# Fitting a minibinder to a helical face of a TPR protein

Let's begin with the surface we are covering. It belongs to a tetratricopeptide repeat-containing protein, and it is built mostly from helices, with methionine, leucine and tyrosine side chains lying among polar and charged ones. Across it sits a minibinder of 68 residues, two helices joined by a loop.

Here is the target: MAQTKTVTTPTAKRSPRTLAGSLSPVADEARVQALKLYEAALKLMQDGKYEQAHTAFNSMLATAPPELGHSIRMYVNACVQQVAKGKTTFQSHEERYDYAISLLNNGHYADAREEFKAILHENDSADYAFYGLAVLSSMTGESHSCLEHLTEAIRLNAKNRIQARSDSDFQDMADDPRFTELLYPEA

And here is the starting binder: SAEAEYHRLLRLIGSQERYIREMKEEAAHHHEDIPGMSPERRESVRAFFAQLIRDAEEELRELERQLQ

Predicted structure:
């Protein structure tokens, strides 16, 4: 997005008129695309598709123009509350997983845990849900639970061992010898 | 037990108060119009969001009534 570096840009104030701060066609195109995505997510929310809206808004946070950031966070929080009240129905376990990851990335750990558990209640072989619970446990300092869930995720899908080796979400476990033994059992 | 339920209500009230505070603070920072959105659409979004805050406030009042 920030590829527009060949022009001396006037010093922008906080004015909305200058947020287009686009002396560059690339920045204008990115802003137009972000606005389209933002409006689509708002429609999902108003249509009561709160889990889809939550996922859409969260995916925008890394790339949205600054003027949308506060609104996006506000709507993310509102979507979380509406799904917690049972105002939505997931179309698939993948959709529910994506929602749980969004909750986890926004610090809604108890809500994320419940969503991962709900997936497992309906599909007790969903290795990705155990993996998500392991990541969550690492982030909340619950090392025993982290190892327990990660062991099960690896049992169900050995690729999860490989993924966990390079996953920075487990950084708080890196000095735990039990974690090292789990990931490198014949090292 | 009645003691466990009392403490559960206190936790729920605290969580709801935080949620409402955060929503209001974000709204206070988002007074800017969103470019490219019609005035009618903007009002619809504002009204929808304002209603979500009012609903959350009513839920808080209900929790507080249960606590007495």
């Amino acid at each position: 997005m920030a590829q527009t570096k060949t022009v001396t840009t006037p010093t922008a104030k906080r004015s909305p008129r200058t947020l287009a701060g686009s002396l560059s066609p690339v920045a204008d195109e990115a802003r137009v695309q972000a606005l389209k995505l933002y409006e689509a997510a708002l429609k999902l929310m108003q249509d009561g598709k709160y889990e889809q809206a939550h996922t859409a808004f969260n995916s925008m946070l890394a790339t949205a123009p600054p003027e949308l950031g506060h609104s996006i966070r506000m709507y993310v929080n509102a979507c979380v509350q509406q799904v917690a009240k049972g105002k939505t129905t997931f179309q698939s376990h993948e959709e529910r997983y994506d929602y749980a990851i969004s909750l986890l990335n926004n610090g809604h750990y108890a809500d994320a845990r419940e969503e991962f558990k709900a997936i497992l209640h309906e599909n007790d072989s969903a290795d990705y849900a155990f993996y998500g619970l392991a990541v969550l446990s690492s982030m909340t300092g619950e090392s025993h639970s982290c190892l327990e869930h990660l062991t099960e995720a690896i049992r169900l899908n050995a690729k999860n061992r490989i993924q966990a080796r390079s996953d920075s979400d487990f950084q708080d476990m890196a000095d735990d010898p039990r974690f090292t033994e789990l990931l490198y059992p014949e090292a | 037990s009645a003691e466990a339920e009392y403490h559960r209500l206190l936790r729920l009230i605290g969580s709801q108060e935080r949620y409402i505070r955060e929503m209001k603070e974000e709204a206070a920072h988002h007074h800017e119009d969103i470019p490219g959105m019609s005035p009618e659409r903007r009002e619809s979004v504002r009204a929808f969001f304002a209603q979500l805050i009012r609903d959350a406030e009513e839920e808080l009042r209900e929790l507080e009534r249960q606590l007495q």

Every structure here is predicted, and every effect comes from comparing computed interfaces rather than from measurement. Each step makes its changes on the template, the best design so far, and they are carried forward only if the variant ranks higher. All changes are in the binder.

## The edge around target Glu39

In step 1 we evaluate E22L, R41Y and L52R, and the result is predicted to bind far more loosely than the template. Binder Arg41 starts with a salt bridge to target Glu39 and a hydrogen bond to Gln46. Binder Leu52 rests against target Gln82, while Glu22 only grazes target Asn77. The variant has no reliable placement, so losing the charge pair is just one possible cause.

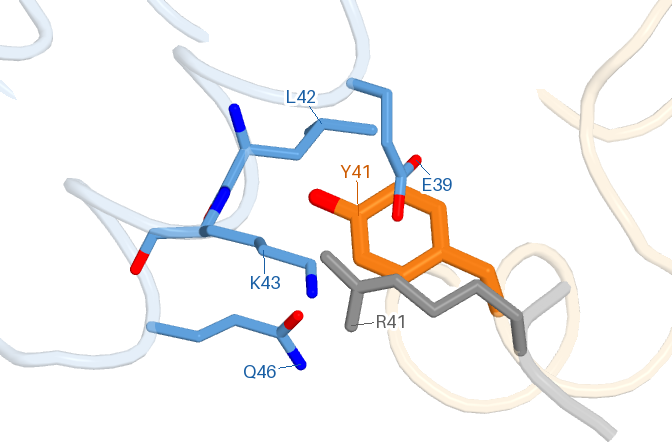
R41Y, overlaid on the earlier pose near target Glu39 and Gln46, with the old side chain gray, the new one orange and target residues blue. In every panel, a dashed line is a polar contact in that particular model; only those that persist from model to model count as bonds in the text.

Step 2 combines M23E, E26S and R41Y, and computationally this binder compares unfavorably with the template. Besides replacing Arg41, it puts a charge where binder Met23 meets target Ala78 and shortens Glu26, which lies along target Met74. Either might spoil nonpolar packing, but the pose is too uncertain to tell.

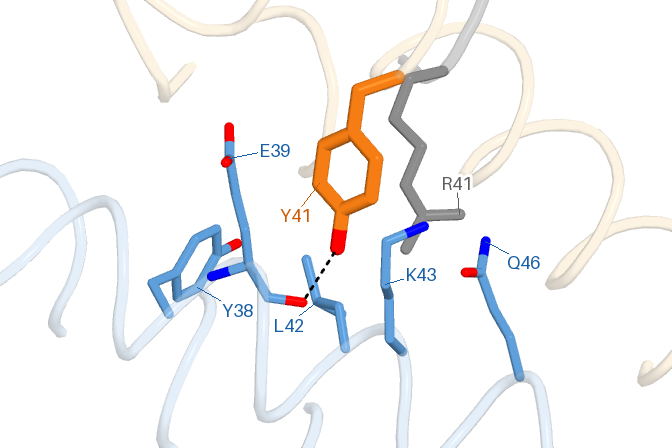
R41Y beside target Tyr38, Glu39, Leu42 and Gln46.

In step 3, H29K and R41V are expected to lower affinity. In the template, binder His29 leans on target His70 and Arg41 pairs with target Glu39. Valine cannot form that salt bridge, though without a trustworthy pose we cannot see what either new side chain does.

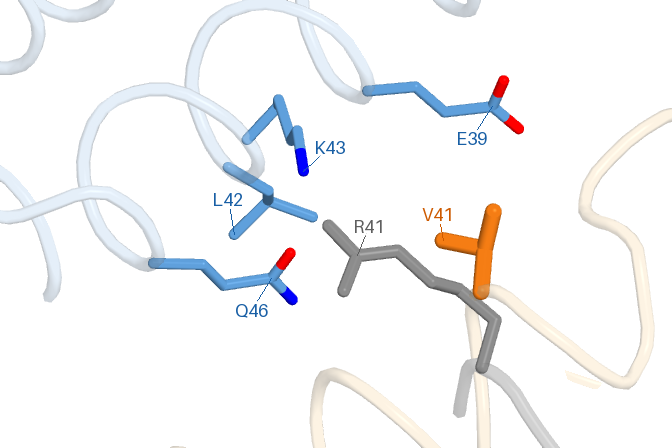
R41V beside target Glu39, Leu42 and Gln46.

## The middle of the face, around target Met74 and Tyr75

Step 4 brings E32A and F49A, and predicted binding seems stronger than for the template. Binder position 32 has no lasting target contact before or after. Binder Phe49 touches target Met74 and Tyr75, whereas alanine keeps only Met74, and the neighboring binder Phe48 now reaches Tyr75. Perhaps removing a bulky ring lets the helix settle, although neither change is tested alone. Both alanines enter the template.

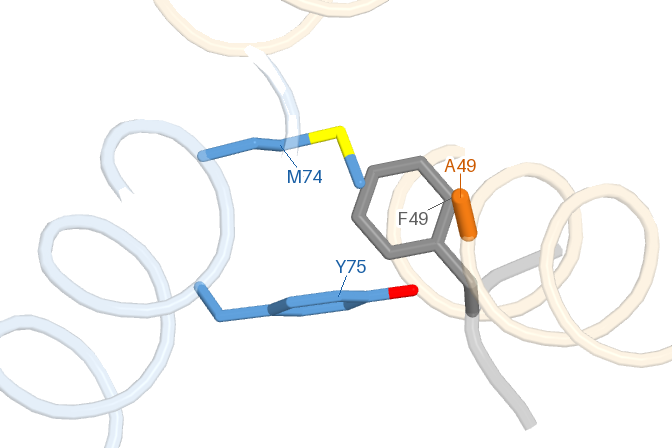
F49A facing target Met74 and Tyr75.

The pair under test in step 5 is E26Y and H29K, and the modelled binder is looser than the template. By now binder Glu26 forms a hydrogen bond to target His70 and a salt bridge with Arg73. Tyrosine lies against target Arg73 and Met74 but makes neither bond. Binder Lys29 hardly reaches His70, and Ala49 loses target Met74. Extra bulk looks like a poor substitute for those polar contacts.

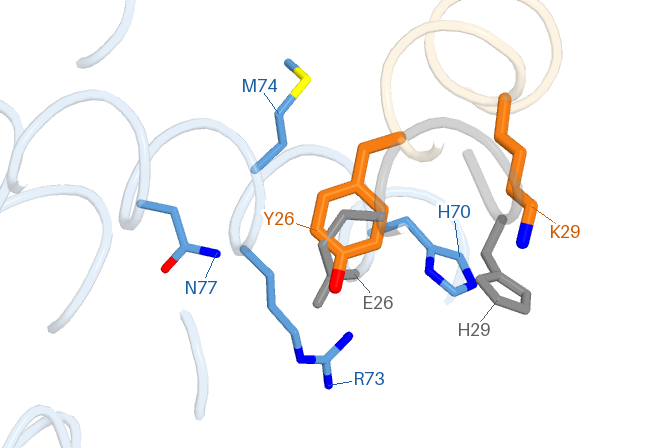
E26Y and H29K near target His70, Arg73 and Met74.

Step 6 carries M37R and F48I, and its computed binding compares very unfavorably with the template's. Binder Met37 normally sits against target Tyr38, and Phe48 spreads over target Leu42, Met45, Gln46 and Tyr75. A new charge and a smaller, branched side chain may each fit poorly, but no dependable pose emerges to separate them.

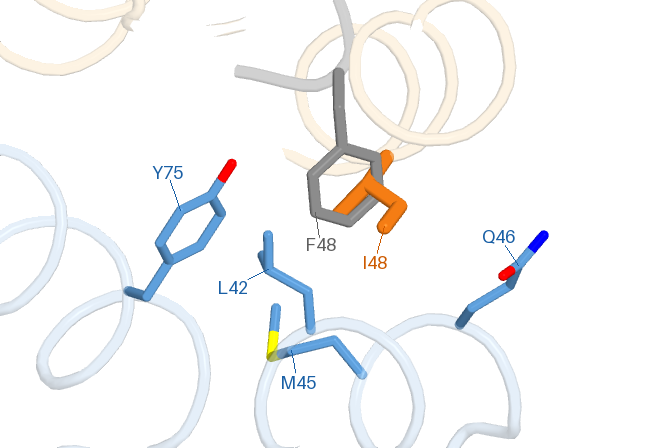
F48I among target Leu42, Met45, Gln46 and Tyr75.

In step 7, R41Y and F48A are expected to lower affinity sharply. Tyrosine lacks the charge that pairs with target Glu39, and alanine is too short to cover the patch beneath binder Phe48. That is reasoning from the old contacts, since the variant cannot be placed with confidence.

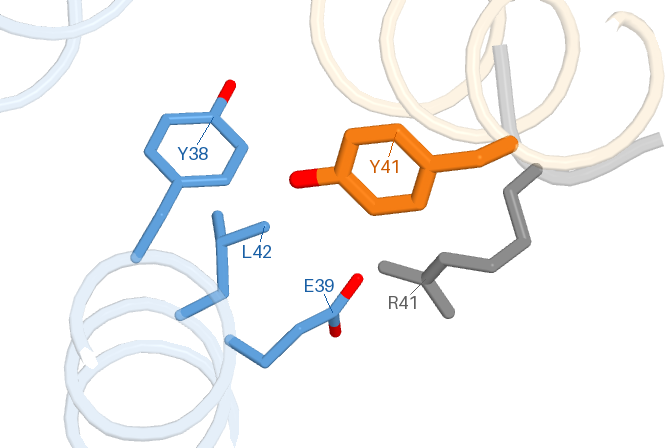
R41Y, overlaid on the earlier pose near target Tyr38, Glu39 and Leu42.

For step 8, with E26F, H29E and R41E, modelled binding seems weaker than the template's. Binder Phe26 contacts target His70, Ser71, Met74 and Tyr75 but gives up the Arg73 salt bridge. Binder Glu29 loses His70, and Glu41 sets a negative charge beside target Glu39, where we would expect repulsion. The whole binder shifts, and its Gln16, Met23 and Ala49 lose contacts with target Gln81, Ala78 and Met74, respectively.

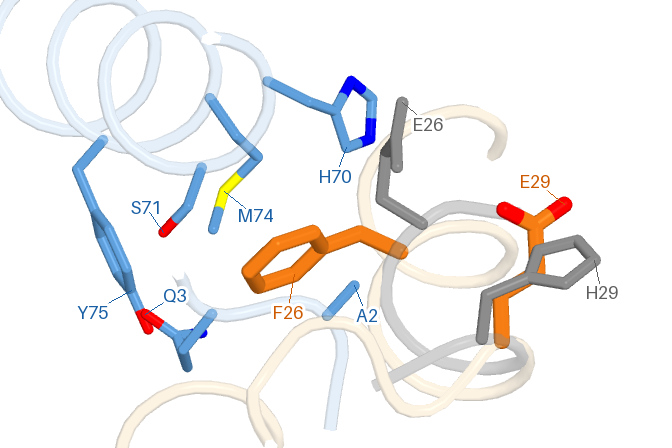
E26F and H29E near target His70, Ser71, Met74 and Tyr75, with the old binder overlaid on the new pose.

## The binder's loop and the helices on either side

In step 9 we examine M23Q, I34Y and V45D, and the result is predicted to bind more tightly than the template. Binder Met23 offers only packing against target Met74 and Ala78. Glutamine stays against Met74 and hydrogen-bonds to its backbone and to target Asn77. In the loop, binder Ile34 touches target Leu68, while tyrosine also reaches Arg31, Leu35, Pro65 and Glu67 and bonds to the Arg31 backbone.

At binder position 45, aspartate trades valine's contact with target Leu42 for hydrogen bonds to Tyr38 and Tyr75, whose hydroxyls are natural partners for a carboxylate. Binder Ala27 and Ile53 also close onto target Met74. We cannot divide the credit, and all three changes go forward.

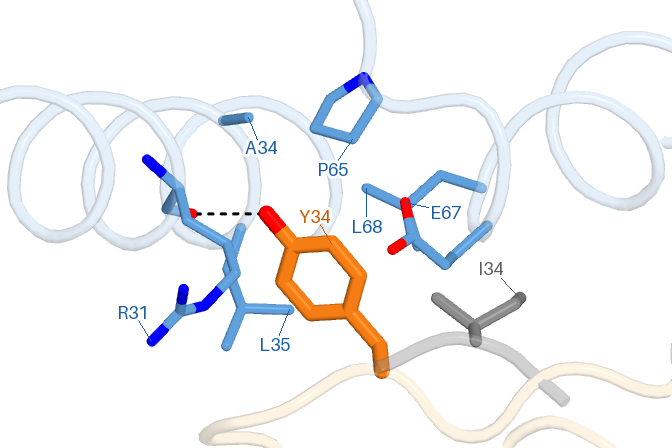
I34Y among target Arg31, Leu35, Pro65, Glu67 and Leu68.

Computationally, the step 10 binder, carrying E26T and H29Q, binds less favorably than the template. Binder Gln29 gains a hydrogen bond to target His70, but Thr26 loses both its own bond to His70 and the salt bridge with target Arg73. Binder Gln23 also lets go of target Asn77. Glutamate's reach and charge probably matter here.

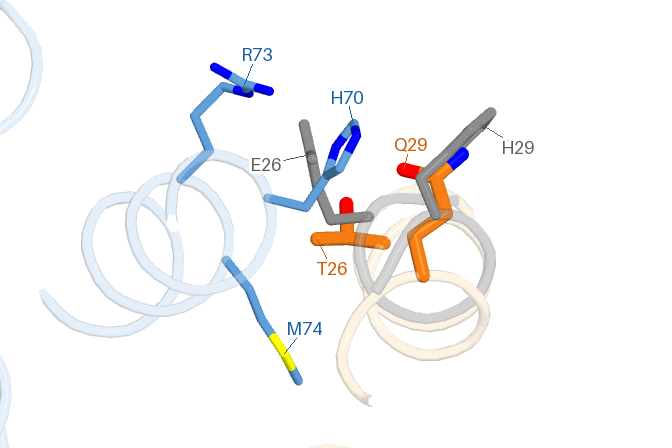
E26T and H29Q near target His70, Arg73 and Met74.

In step 11, D33Y, R41Y and F48Q are expected to leave affinity about the same. Binder position 33 only brushes target Glu67 either way, and Tyr41 touches target Glu39 without a salt bridge. Binder Gln48 gives up the ring's broad coverage but hydrogen-bonds to target Gln46. So neither Arg41 nor Phe48 appears indispensable in this binder, though gains and losses could be cancelling. The template stays.

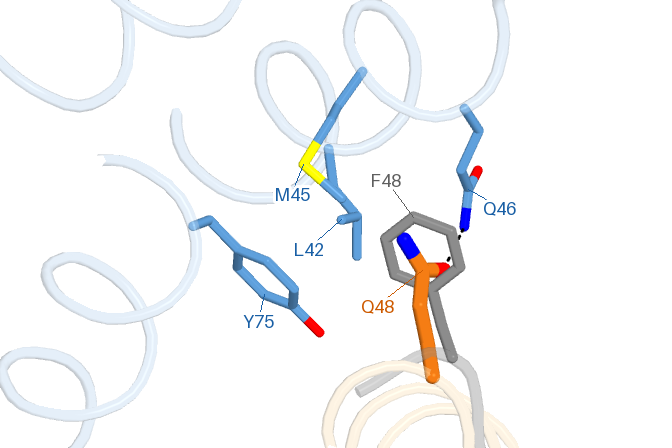
F48Q among target Leu42, Met45, Gln46 and Tyr75.

Step 12 makes Q23M, Y34I and D45T, and predicted binding strength seems far below the template's. Binder Met23 loses glutamine's hydrogen bonds, and Ile34 retreats to target Leu68. Binder Thr45 touches target Leu42 and Tyr75 and keeps a backbone hydrogen bond, but loses aspartate's side-chain bonds to the tyrosines. Binder Ala27 and Ile53 leave target Met74. The likely cause is that much of the network from step 9 goes at once.

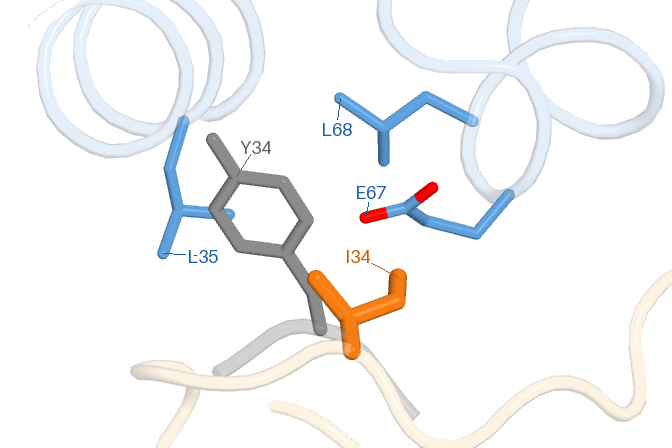
Y34I near target Leu35, Glu67 and Leu68, with the old binder overlaid on the new pose.

Step 13 tests D33I and Y34I, and the result is modelled to bind about as tightly as the template, which we keep. Binder position 33 still skims target Glu67. Binder Ile34 holds target Glu67 and Leu68 but loses tyrosine's other contacts, at little apparent cost. That suggests the drop in step 12 owes more to binder positions 23 and 45.

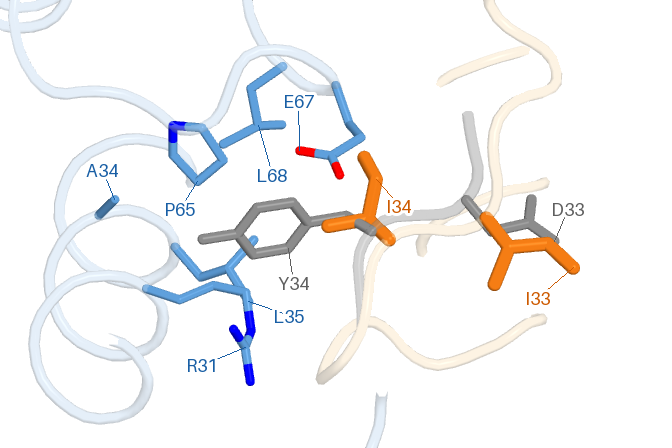
Y34I and D33I near target Arg31, Leu35, Glu67 and Leu68.

With Q23Y and A49L in step 14, computed binding is much less favorable than the template's. Binder Tyr23 bonds to target Gln81 in place of Met74 and Asn77, and Leu49, despite its size, scarcely meets target Met74 or Tyr75. Binder Glu26 trades its salt bridge with target Arg73 for a bond to Ser71, while binder Tyr19 and Ala27 lose some packing. I read this as crowding in the middle of the interface.

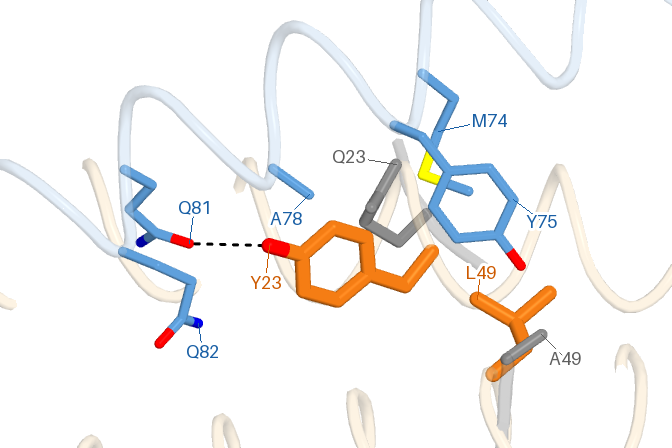
Q23Y and A49L near target Met74, Tyr75 and Gln81, with the old binder overlaid on the new pose.

## Across the face, from target Tyr38 to Gln81

In step 15, D33H and R41F are expected to raise affinity. Binder His33, like the aspartate, hardly engages target Glu67. Binder Phe41 gives up the salt bridge and lies across target Tyr38, Glu39 and Leu42, and Asp45 gains contact with Leu42. Covering this largely nonpolar patch plausibly outweighs the charge pair, although the ring is not tested alone. Both changes join the template.

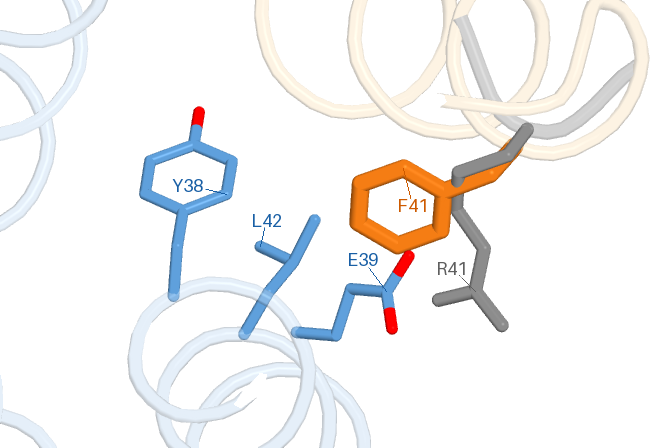
R41F near target Tyr38, Glu39 and Leu42, with the old binder overlaid on the new pose.

For Y19R and Q23M, step 16, modelled binding strength seems lower than the template's. Binder Tyr19 covers target Asn77, Ala78 and Gln81, whereas arginine keeps only Gln81 and adds a salt bridge to Asp111. Binder Met23 touches target Met74 without glutamine's hydrogen bonds. The new charge pair apparently does not repay those losses.

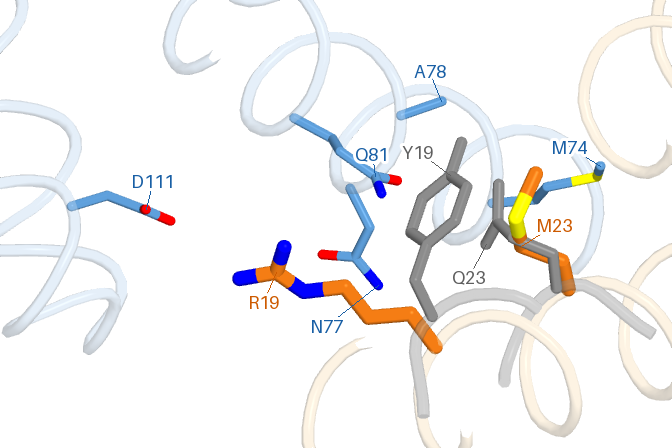
Y19R and Q23M near target Met74, Asn77, Ala78, Gln81 and Asp111.

In step 17 we evaluate E26S and D45E, and the prediction is a looser binder than the template. Binder Ser26 keeps target Met74 but loses His70 and Arg73. Binder Glu45 still bonds to target Tyr38 and Tyr75, yet the backbone hydrogen bond disappears and binder Ala49 loses Tyr75. One side chain may be too short and the other too long.

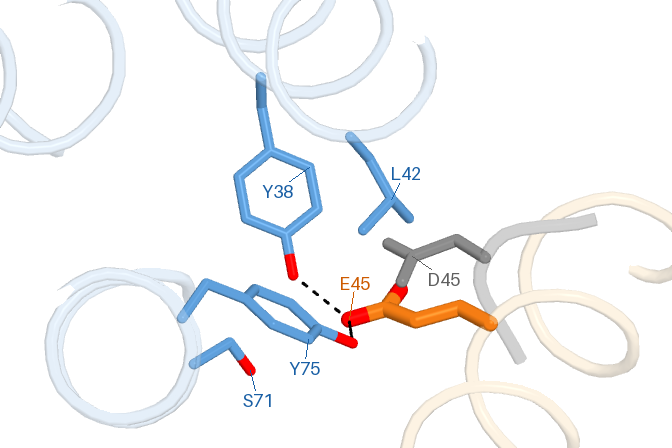
D45E among target Tyr38, Leu42, Ser71 and Tyr75.

Step 18 carries H33K, F48L and I53W, and computationally it binds less well than the template. Binder Leu48 retains target Leu42 and Tyr75 but not Met45 or Gln46. Binder Trp53 loses isoleucine's contact with target Met74, and Lys33 finds no steady partner. Binder His30 swaps its packing from target Ser71 to Met74, while Ala27 and Ala49 lose target Met74 and Tyr75, respectively. Thinner packing is a reasonable explanation.

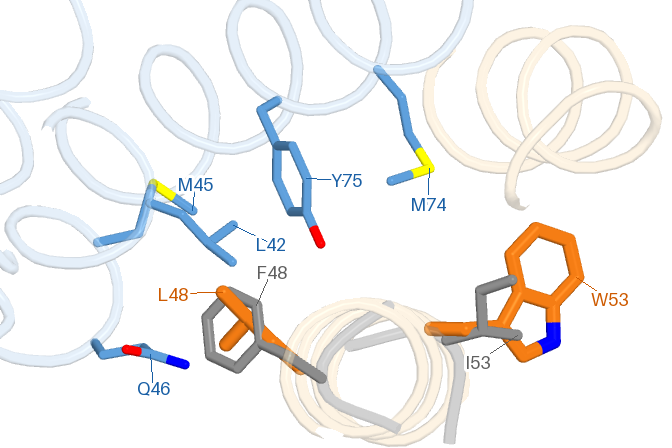
F48L and I53W near target Leu42, Met45, Gln46, Met74 and Tyr75.

## The interface as a whole

The best design overall is the template from step 15, which is predicted to bind far better than the start. It carries M23Q, E32A, D33H, I34Y, R41F, V45D and F49A.

Here is its sequence: SAEAEYHRLLRLIGSQERYIREQKEEAAHHHAHYPGMSPEFRESDRAFAAQLIRDAEEELRELERQLQ

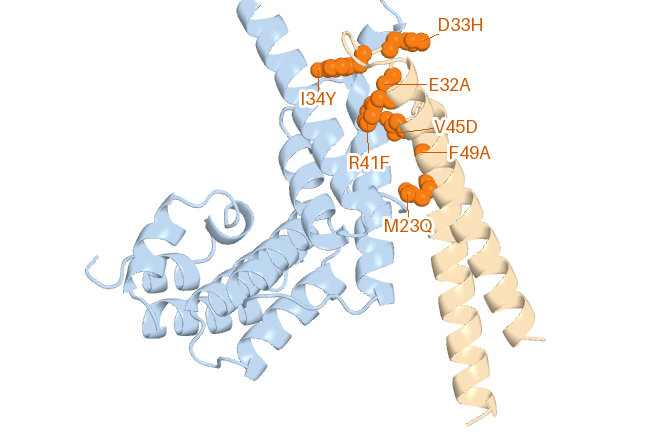
The final complex, with the target pale blue, the binder pale orange and side chains that differ from the start as orange spheres.

So what does this target want? The changes come in groups, so our answer is an inference. On the binder's first helix, the predictions favor an aromatic Tyr19 over target Asn77, Ala78 and Gln81, a hydrogen-bonding Gln23 beside target Met74 and Asn77, and a long, acidic Glu26 reaching target His70 and Arg73. Every variant replacing Glu26 ranks lower.

On the second helix, they favor a ring at 41 against target Tyr38 and Leu42, a short carboxylate at 45 for the target's tyrosines, and a small residue at 49. Binder Phe48 covers the patch around target Met45. A variant with glutamine there holds level, while those with alanine, isoleucine or leucine fall. The binder's loop seems more forgiving at 33 and 34, despite the wide reach of Tyr34.

The predictions argue against adding bulk at binder positions 23 and 49 together, placing an acid opposite target Glu39, and trading the central hydrogen bonds for packing alone. They favor a close fit around target Met74 and Tyr75, with polar side chains just long enough to meet their partners.